# Recognition of a Claviceps DUF985 protein by a helical minibinder

The target is a DUF985 domain-containing protein from Claviceps: MATTSTAKDVIAALNLKPHPEKGFFAETFRDPEPSSEGRAPSTYIYYLLEGEAGLSHWHRVLDAVEVWHYYAGAPLRLSLSWNDGKPVRDVLLGPDVCNGQRPQVIVERGEWQHAQSLGDWTLVGCSVAPGFDFKNFEMAKPGWEPNGAGDRK

The starting binder has 65 residues: GKSEEYEEELEALKTYQEAMFEYLDELLEEAIRQGDIEEVEKILEFMEFMKELFDEEFEEIREQQ

The two are predicted to dock like this:
């Protein structure tokens, strides 16, 4: 992908819509074969976050594992916490695996997360299994931080 | 000038808000069709949360002019 594409170019090309917690996204897959409880087995999105948007709000998915996949743009800092008093864990999502970046990062069930693009924009994929729904989603109010967020070690 | 920047910022936020609520409405309609009462309630709670967040952002833009 050319390094001169703007966030607006990517949003238009992928027909991305505003995401509830900042940025833009599109659901690209929702498995139509529901479980016995009616939940899709998995869902996938494109997600674009601009550096100017700042930090997303802290949020979590209670009963599903989420995987972030780097696709393009600047690296993204993904911050993770169990809200248990331990320091926030930062992971650098990006393509430079030889220099401390990871193109794939797993967020465990119930783990709090938020993200910051480290440049003009970052495009990622997010997969959630079992599939995303709002009854298993929790977004913190602006300004909330997990226990231990200010005590990095 | 400043007037043009203010109008552009306001219009961008309105466009963002409209598209986001359009998407949330689609999710709500699907949850209703499936009879998923808990999901309906959670989507509605989230829509109210987002409305409050947007109201704060609109107020901030208005105070900057």
């Amino acid at each position: 992908m050319a390094t001169t594409s703007t966030a607006k170019d990517v949003i238009a090309a992928l027909n991305l819509k505003p995401h509830p917690e900042k940025g833009f996204f599109a659901e690209t897959f929702r498995d139509p074969e529901p479980s016995s409880e009616g939940r899709a087995p998995s869902t996938y999105i494109y997600y674009l976050l601009e550096g100017e948007a700042g930090l997303s709000h802290w949020h979590r998915v209670l009963d599903a594992v989420e995987v972030w996949h780097y696709y393009a743009g600047a690296p993204l800092r993904l911050s993770l916490s169990w809200n248990d008093g331990k320091p926030v864990r930062d992971v650098l999502l990006g393509p430079d695996v030889c220099n401390g970046q990871r193109p794939q990062v797993i967020v465990e069930r119930g783990e709090w997360q938020h993200a910051q693009s480290l440049g003009d924009w970052t495009l990622v994929g997010c997969s959630v299994a079992p599939g995303f729904d709002f009854k298993n989603f929790e977004m913190a109010k602006p300004g909330w931080e997990p226990n231990g967020a200010g005590d990095r070690k | 000038g400043k007037s043009e920047e203010y109008e552009e910022e306001l219009e961008a936020l309105k466009t963002y808000q409209e598209a986001m609520f359009e998407y949330l409405d689609e999710l709500l309609e699907e949850a209703i069709r499936q009879g998923d009462i808990e999901e309906v309630e959670k989507i509605l709670e989230f829509m109210e949360f987002m409305k409050e967040l947007f109201d704060e952002e609109f107020e901030e833009i208005r105070e900057q002019q």

The site combines two main stretches of the target, P18 to F25 and F132 to P142, with H57. Prolines and phenylalanines make much of it nonpolar, while its charged residues include D133 and K135. The binder presents two helices and their connecting loop.

All structures and outcomes here come from computation, not from an assay. Each trial makes substitutions in the incumbent, the best binder so far, and is judged against it.

## Trial 1

K42->L with F46->Y yields a binder predicted to grip less firmly than the incumbent. On helix 2, K42 lies against target F134 and K135, while F46 nestles among target P20, F134, F137 and M139. The variant cannot be placed reliably. A hydroxyl may suit that nonpolar cluster poorly, but either substitution could be responsible.

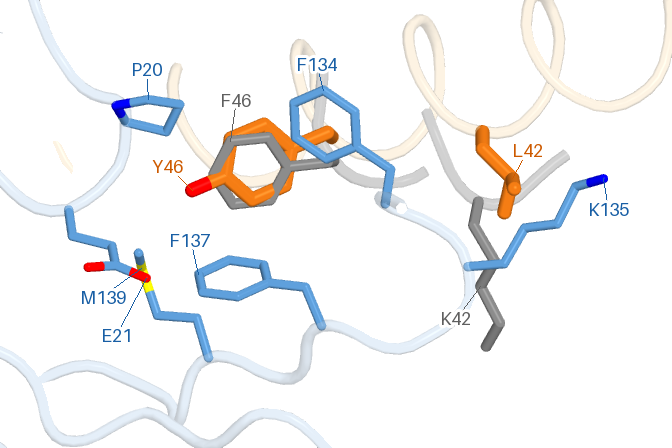
F46->Y and K42->L, with old side chains gray, new ones orange, and target residues, including P20, F134 and K135, blue. Each close-up shows one of several predicted models, with close polar atoms joined by dashes; a bond that most other predictions lack is treated as absent in the text.

## Trial 2

Predicted binding after M20->E and D36->E is worse than the incumbent's. M20, on helix 1, rests on target P18, and loop residue D36 forms a salt bridge with target K135. No dependable pose emerges; placing charge against proline or lengthening the bridging side chain could each be costly.

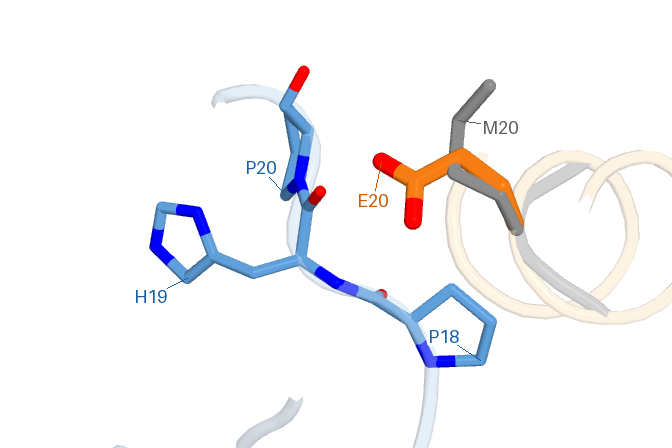
M20->E, overlaid on the incumbent's pose, beside target P18, H19 and P20.

## Trial 3

The binder bearing E39->Q and F46->M is expected to stick about as well as the incumbent, which stays. On helix 2, Q39 removes a like charge near target D133 and keeps a hydrogen bond to the target K135 backbone, but loses contact with target F134. M46 retains phenylalanine's partners, suggesting that a flexible nonpolar chain can stand in for the ring.

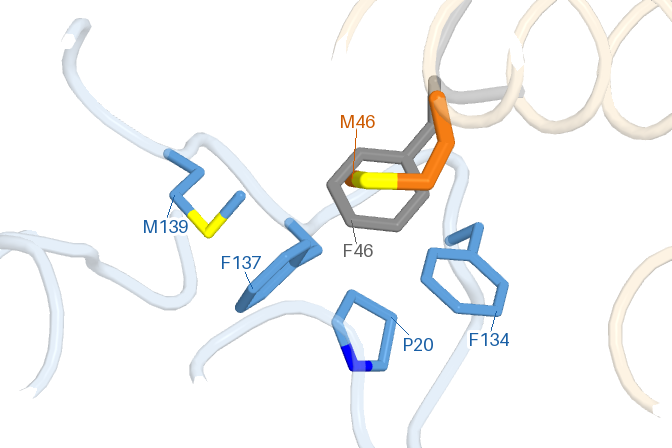
F46->M among target P20, F134, F137 and M139.

## Trial 4

For L27->S with D36->Q, the computed change in binding is a decrease. L27, on helix 1, originally touches target F134. The new contacts are uncertain, but serine offers less nonpolar surface, and neutral glutamine cannot preserve the salt bridge to target K135.

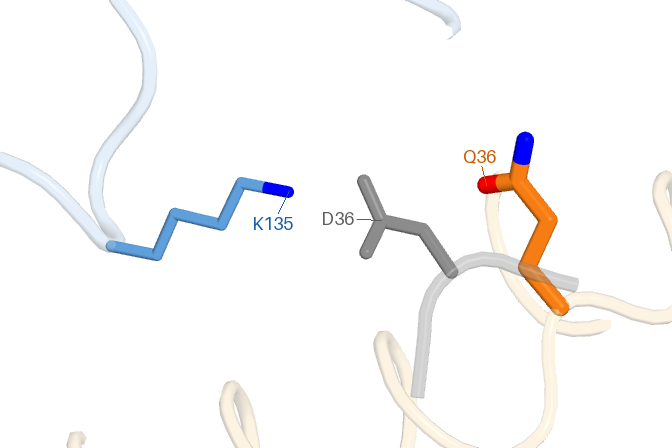
D36->Q beside target K135.

## Trial 5

The predicted effect of I43->V is that binding gets weaker. I43, on helix 2, leans on target F134, and the variant has no trustworthy pose. Valine is one carbon smaller and may loosen this packing while offering no polar interaction in return.

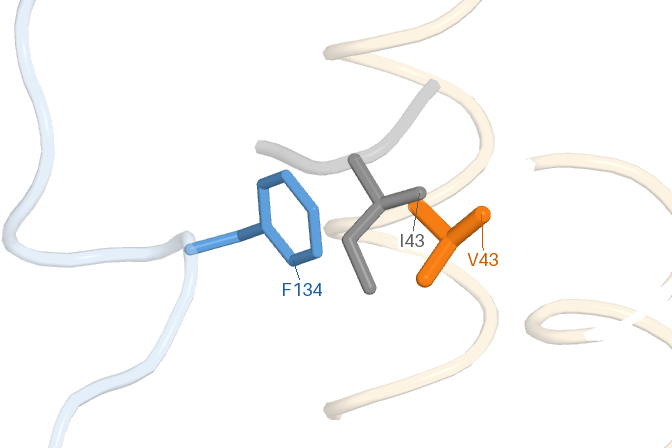
I43->V beside target F134.

## Trial 6

F46->Y with L53->Y yields a binder modelled to grip less firmly than the incumbent. L53, late in helix 2, meets target H57 and P142, where tyrosine may be too bulky. The variant's placement is unresolved. A second setback involving Y46 casts suspicion on its hydroxyl without isolating it.

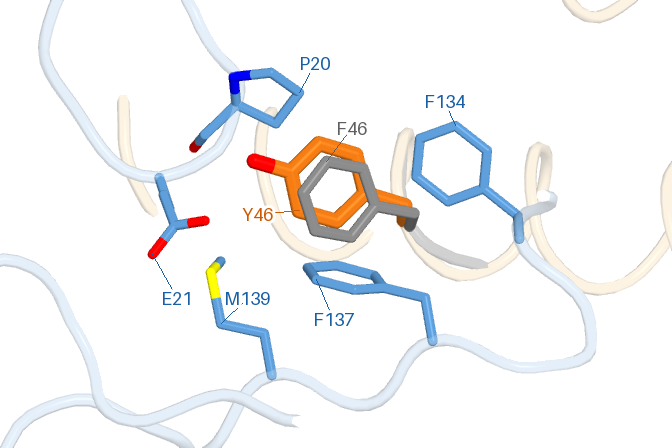
F46->Y, overlaid on the incumbent's pose, near target P20, E21, F134, F137 and M139.

## Trial 7

Computed binding after E38->K and F46->V is worse than the incumbent's. E38, on helix 2, lies against target K135, which a lysine could repel. Valine may also underfill the space occupied by F46. Without a reliable pose, both explanations remain inferences.

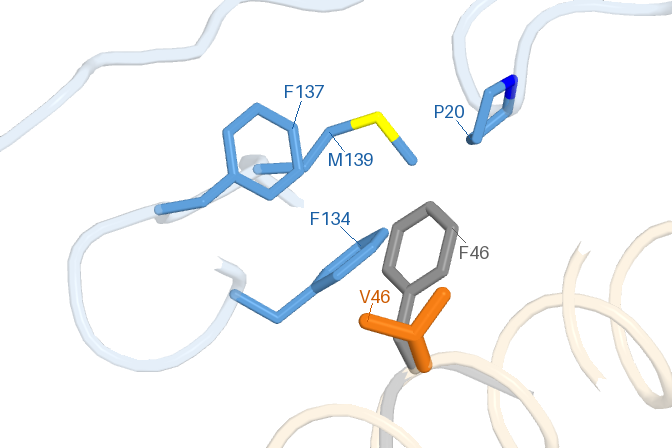
F46->V, overlaid on the incumbent's pose, among target P20, F134, F137 and M139.

## Trial 8

The binder bearing F49->L and L53->S is predicted to stick about as well as the incumbent, which is retained. On helix 2, F49 covers target M139, K141 and P142; leucine covers target M139, A140 and K141. S53 trades leucine's packing for a hydrogen bond to target H57, which may compensate.

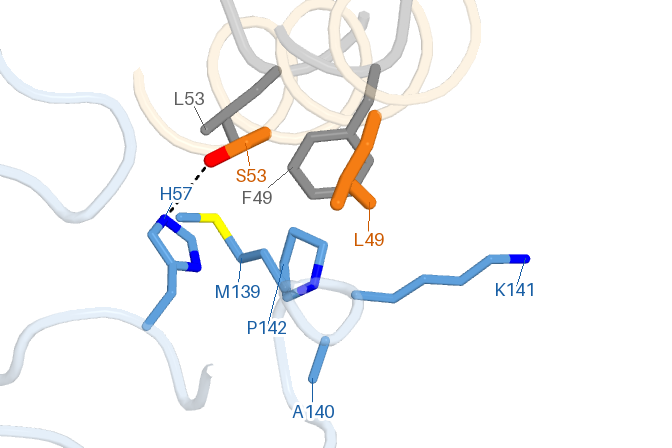
F49->L and L53->S with target H57 and M139 to P142.

## Trial 9

For Y23->F with F49->A, predicted binding decreases. Y23, on helix 1, contacts target F25. Phenylalanine keeps the ring, whereas alanine removes most of the side chain covering target M139 to P142. The truncation seems the likelier cause, though the variant cannot be positioned with confidence.

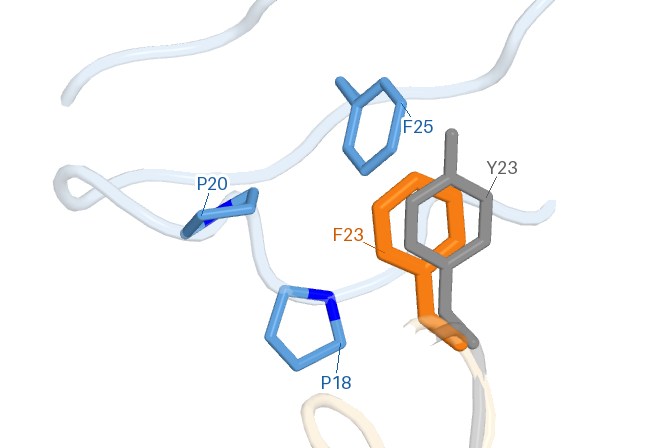
Y23->F, overlaid on the incumbent's pose, near target P18, P20 and F25.

## Trial 10

The expected effect of A19->P with M20->V is that binding gets stronger. Both helix 1 positions keep their contact with target P18, while V20 and the unchanged binder Y23 now reach target P20. Proline often strains a helix, but this pair may fit more closely against the target's proline rings. Both substitutions enter the incumbent.

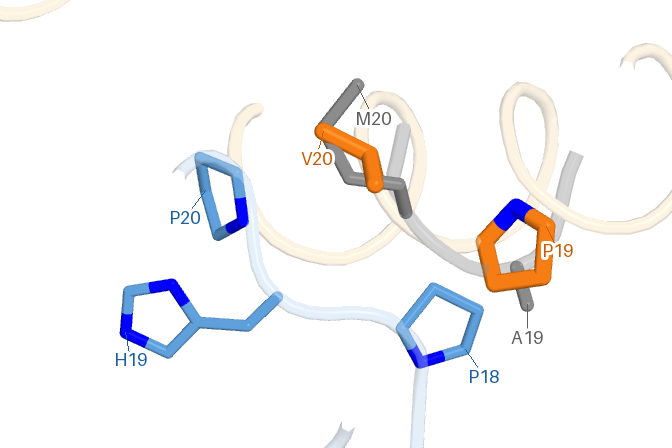
A19->P and M20->V beside target P18, H19 and P20.

## Trial 11

Y16->A yields a binder predicted to grip far less firmly than the new incumbent. Y16, on helix 1, lies against target P18, K22 and F24 and hydrogen-bonds to the backbone of target H19 and G23. Alanine lacks both ring and hydroxyl, which plausibly explains why no convincing pose remains.

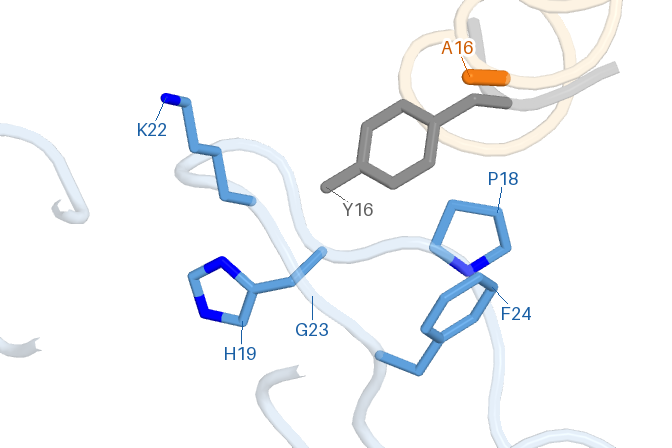
Y16->A among target P18, H19, K22, G23 and F24.

## Trial 12

Modelled binding after Y16->E and Y23->M is far worse than the incumbent's. The binder gives up both the Y16 ring and the Y23 ring that meets target P20 and F25. Its placement becomes uncertain, perhaps because flexible chains replace these broad surfaces poorly.

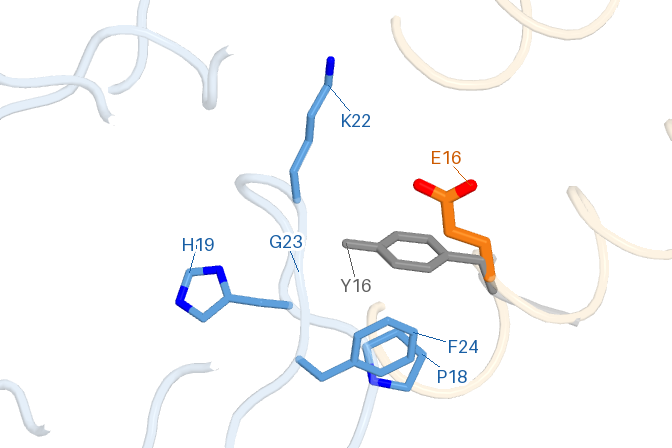
Y16->E, overlaid on the incumbent's pose, among target P18, H19, K22, G23 and F24.

## Trial 13

The binder bearing Y16->E alone is expected to stick worse than the incumbent. Glutamate only grazes target P18 and loses tyrosine's hydrogen bonds. The decline is smaller than in trial 12, implying that Y23->M adds harm there. The contacts do not explain why glutamate fares better than alanine.

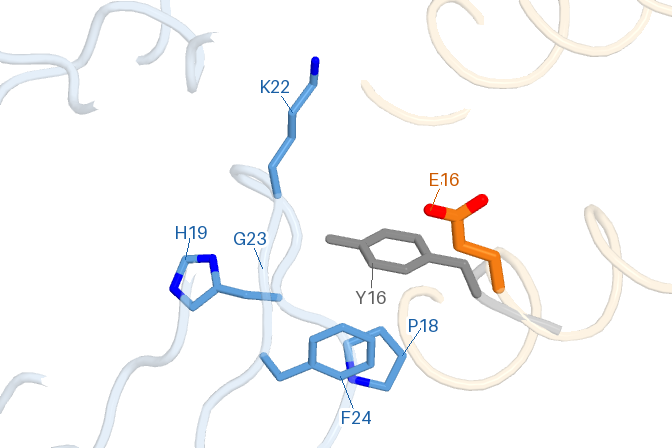
Y16->E beside target P18, H19, K22, G23 and F24.

## Trial 14

For E39->Q with F46->Q, the computed change in binding is a large decrease, and no reliable pose results. Q39 is tolerated alongside M46 in trial 3, albeit in an earlier incumbent. Suspicion therefore falls on Q46, whose polar amide would face the nonpolar cluster around target F134 and F137.

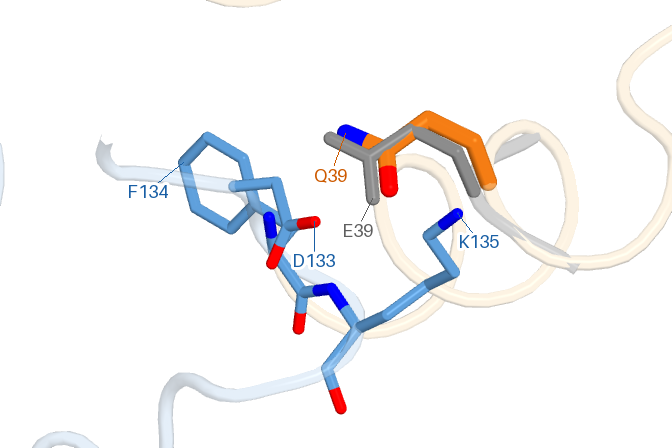
E39->Q, overlaid on the incumbent's pose, beside target D133, F134 and K135.

## Trial 15

The predicted effect of E39->N is that binding gets stronger. Glutamate holds a negative charge near target D133; the shorter, neutral asparagine hydrogen-bonds to it instead and keeps the bond to the target K135 backbone. This apparently outweighs lost contact with target F134 and a new like-charge approach of binder D36 to target D133. N39 is carried forward.

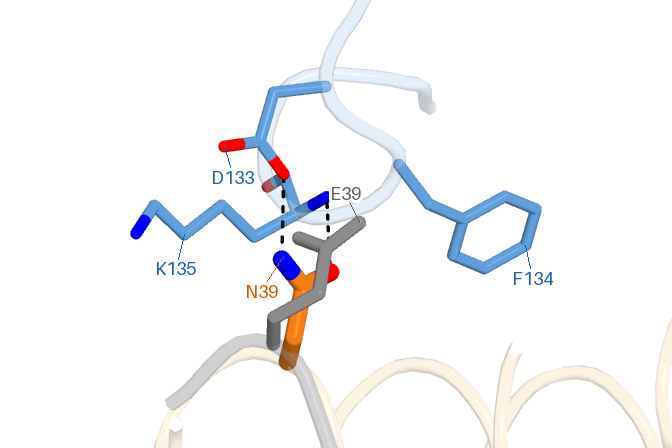
E39->N beside target D133, F134 and K135.

## Trial 16

D36->E with F49->H yields a binder expected to grip far less firmly than the incumbent. E36 loses the salt bridge to target K135, and binder E38 also leaves that lysine. H49 retains target K141 but loses target M139 and A140. Either substitution may dominate, although conserving charge evidently does not guarantee the bridge.

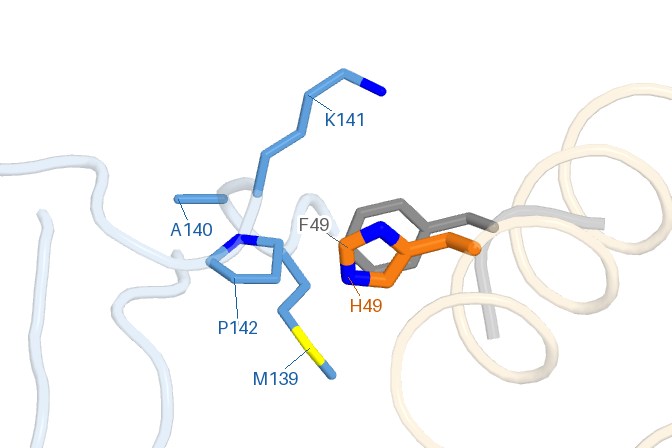
F49->H beside target M139, A140, K141 and P142.

## Trial 17

Predicted binding after L10->M and I43->T is better than the incumbent's, and both are kept. Position 10, on helix 1, makes no persistent target contact before or after. T43 only brushes target F134, while binder K42 gains a hydrogen bond to the target F137 backbone. Since similarly sized valine fares worse in trial 5, threonine's hydroxyl, M10 or the intervening substitutions may permit a different fit.

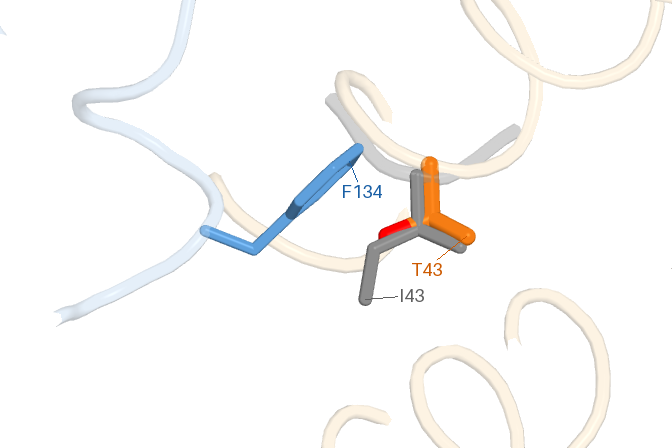
I43->T beside target F134.

## What the target wants

The best design carries L10->M, A19->P, M20->V, E39->N and I43->T, and is predicted to bind far better than the starting binder: GKSEEYEEEMEALKTYQEPVFEYLDELLEEAIRQGDIENVEKTLEFMEFMKELFDEEFEEIREQQ

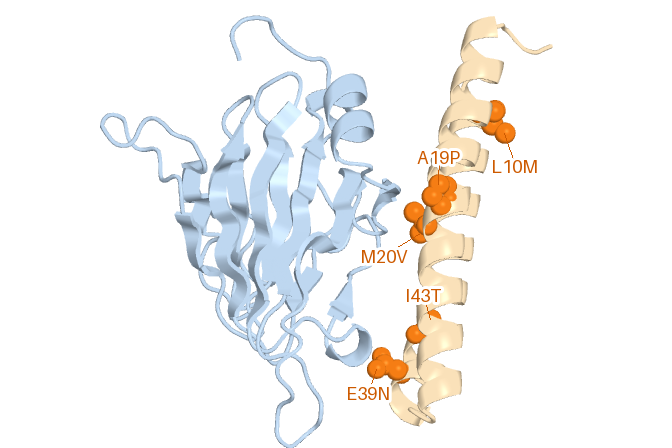
The final complex, with the target pale blue, the binder pale orange and the substituted side chains as orange spheres.

On binder helix 1, the predictions favor tyrosine at 16, which combines ring packing with hydrogen bonds to the target backbone. They also favor the compact pair P19 and V20 against the target's prolines, and retaining the ring at 23.

In the binder's loop and helix 2, they favor aspartate at 36 to pair with target K135, and asparagine at 39 to bond with target D133. Position 46 appears to need a sizeable nonpolar side chain, phenylalanine or methionine, and position 49 phenylalanine or leucine. Paired trials suggest that 43 and 53 can accept small hydroxyl-bearing residues.

The clearest things to avoid are alanine or glutamate at 16 and, in the starting context, valine at 43. With less certainty, because the substitutions come in pairs, the predictions disfavor glutamate at 20, serine at 27, replacing D36, lysine at 38, and small or polar residues at 46 and 49.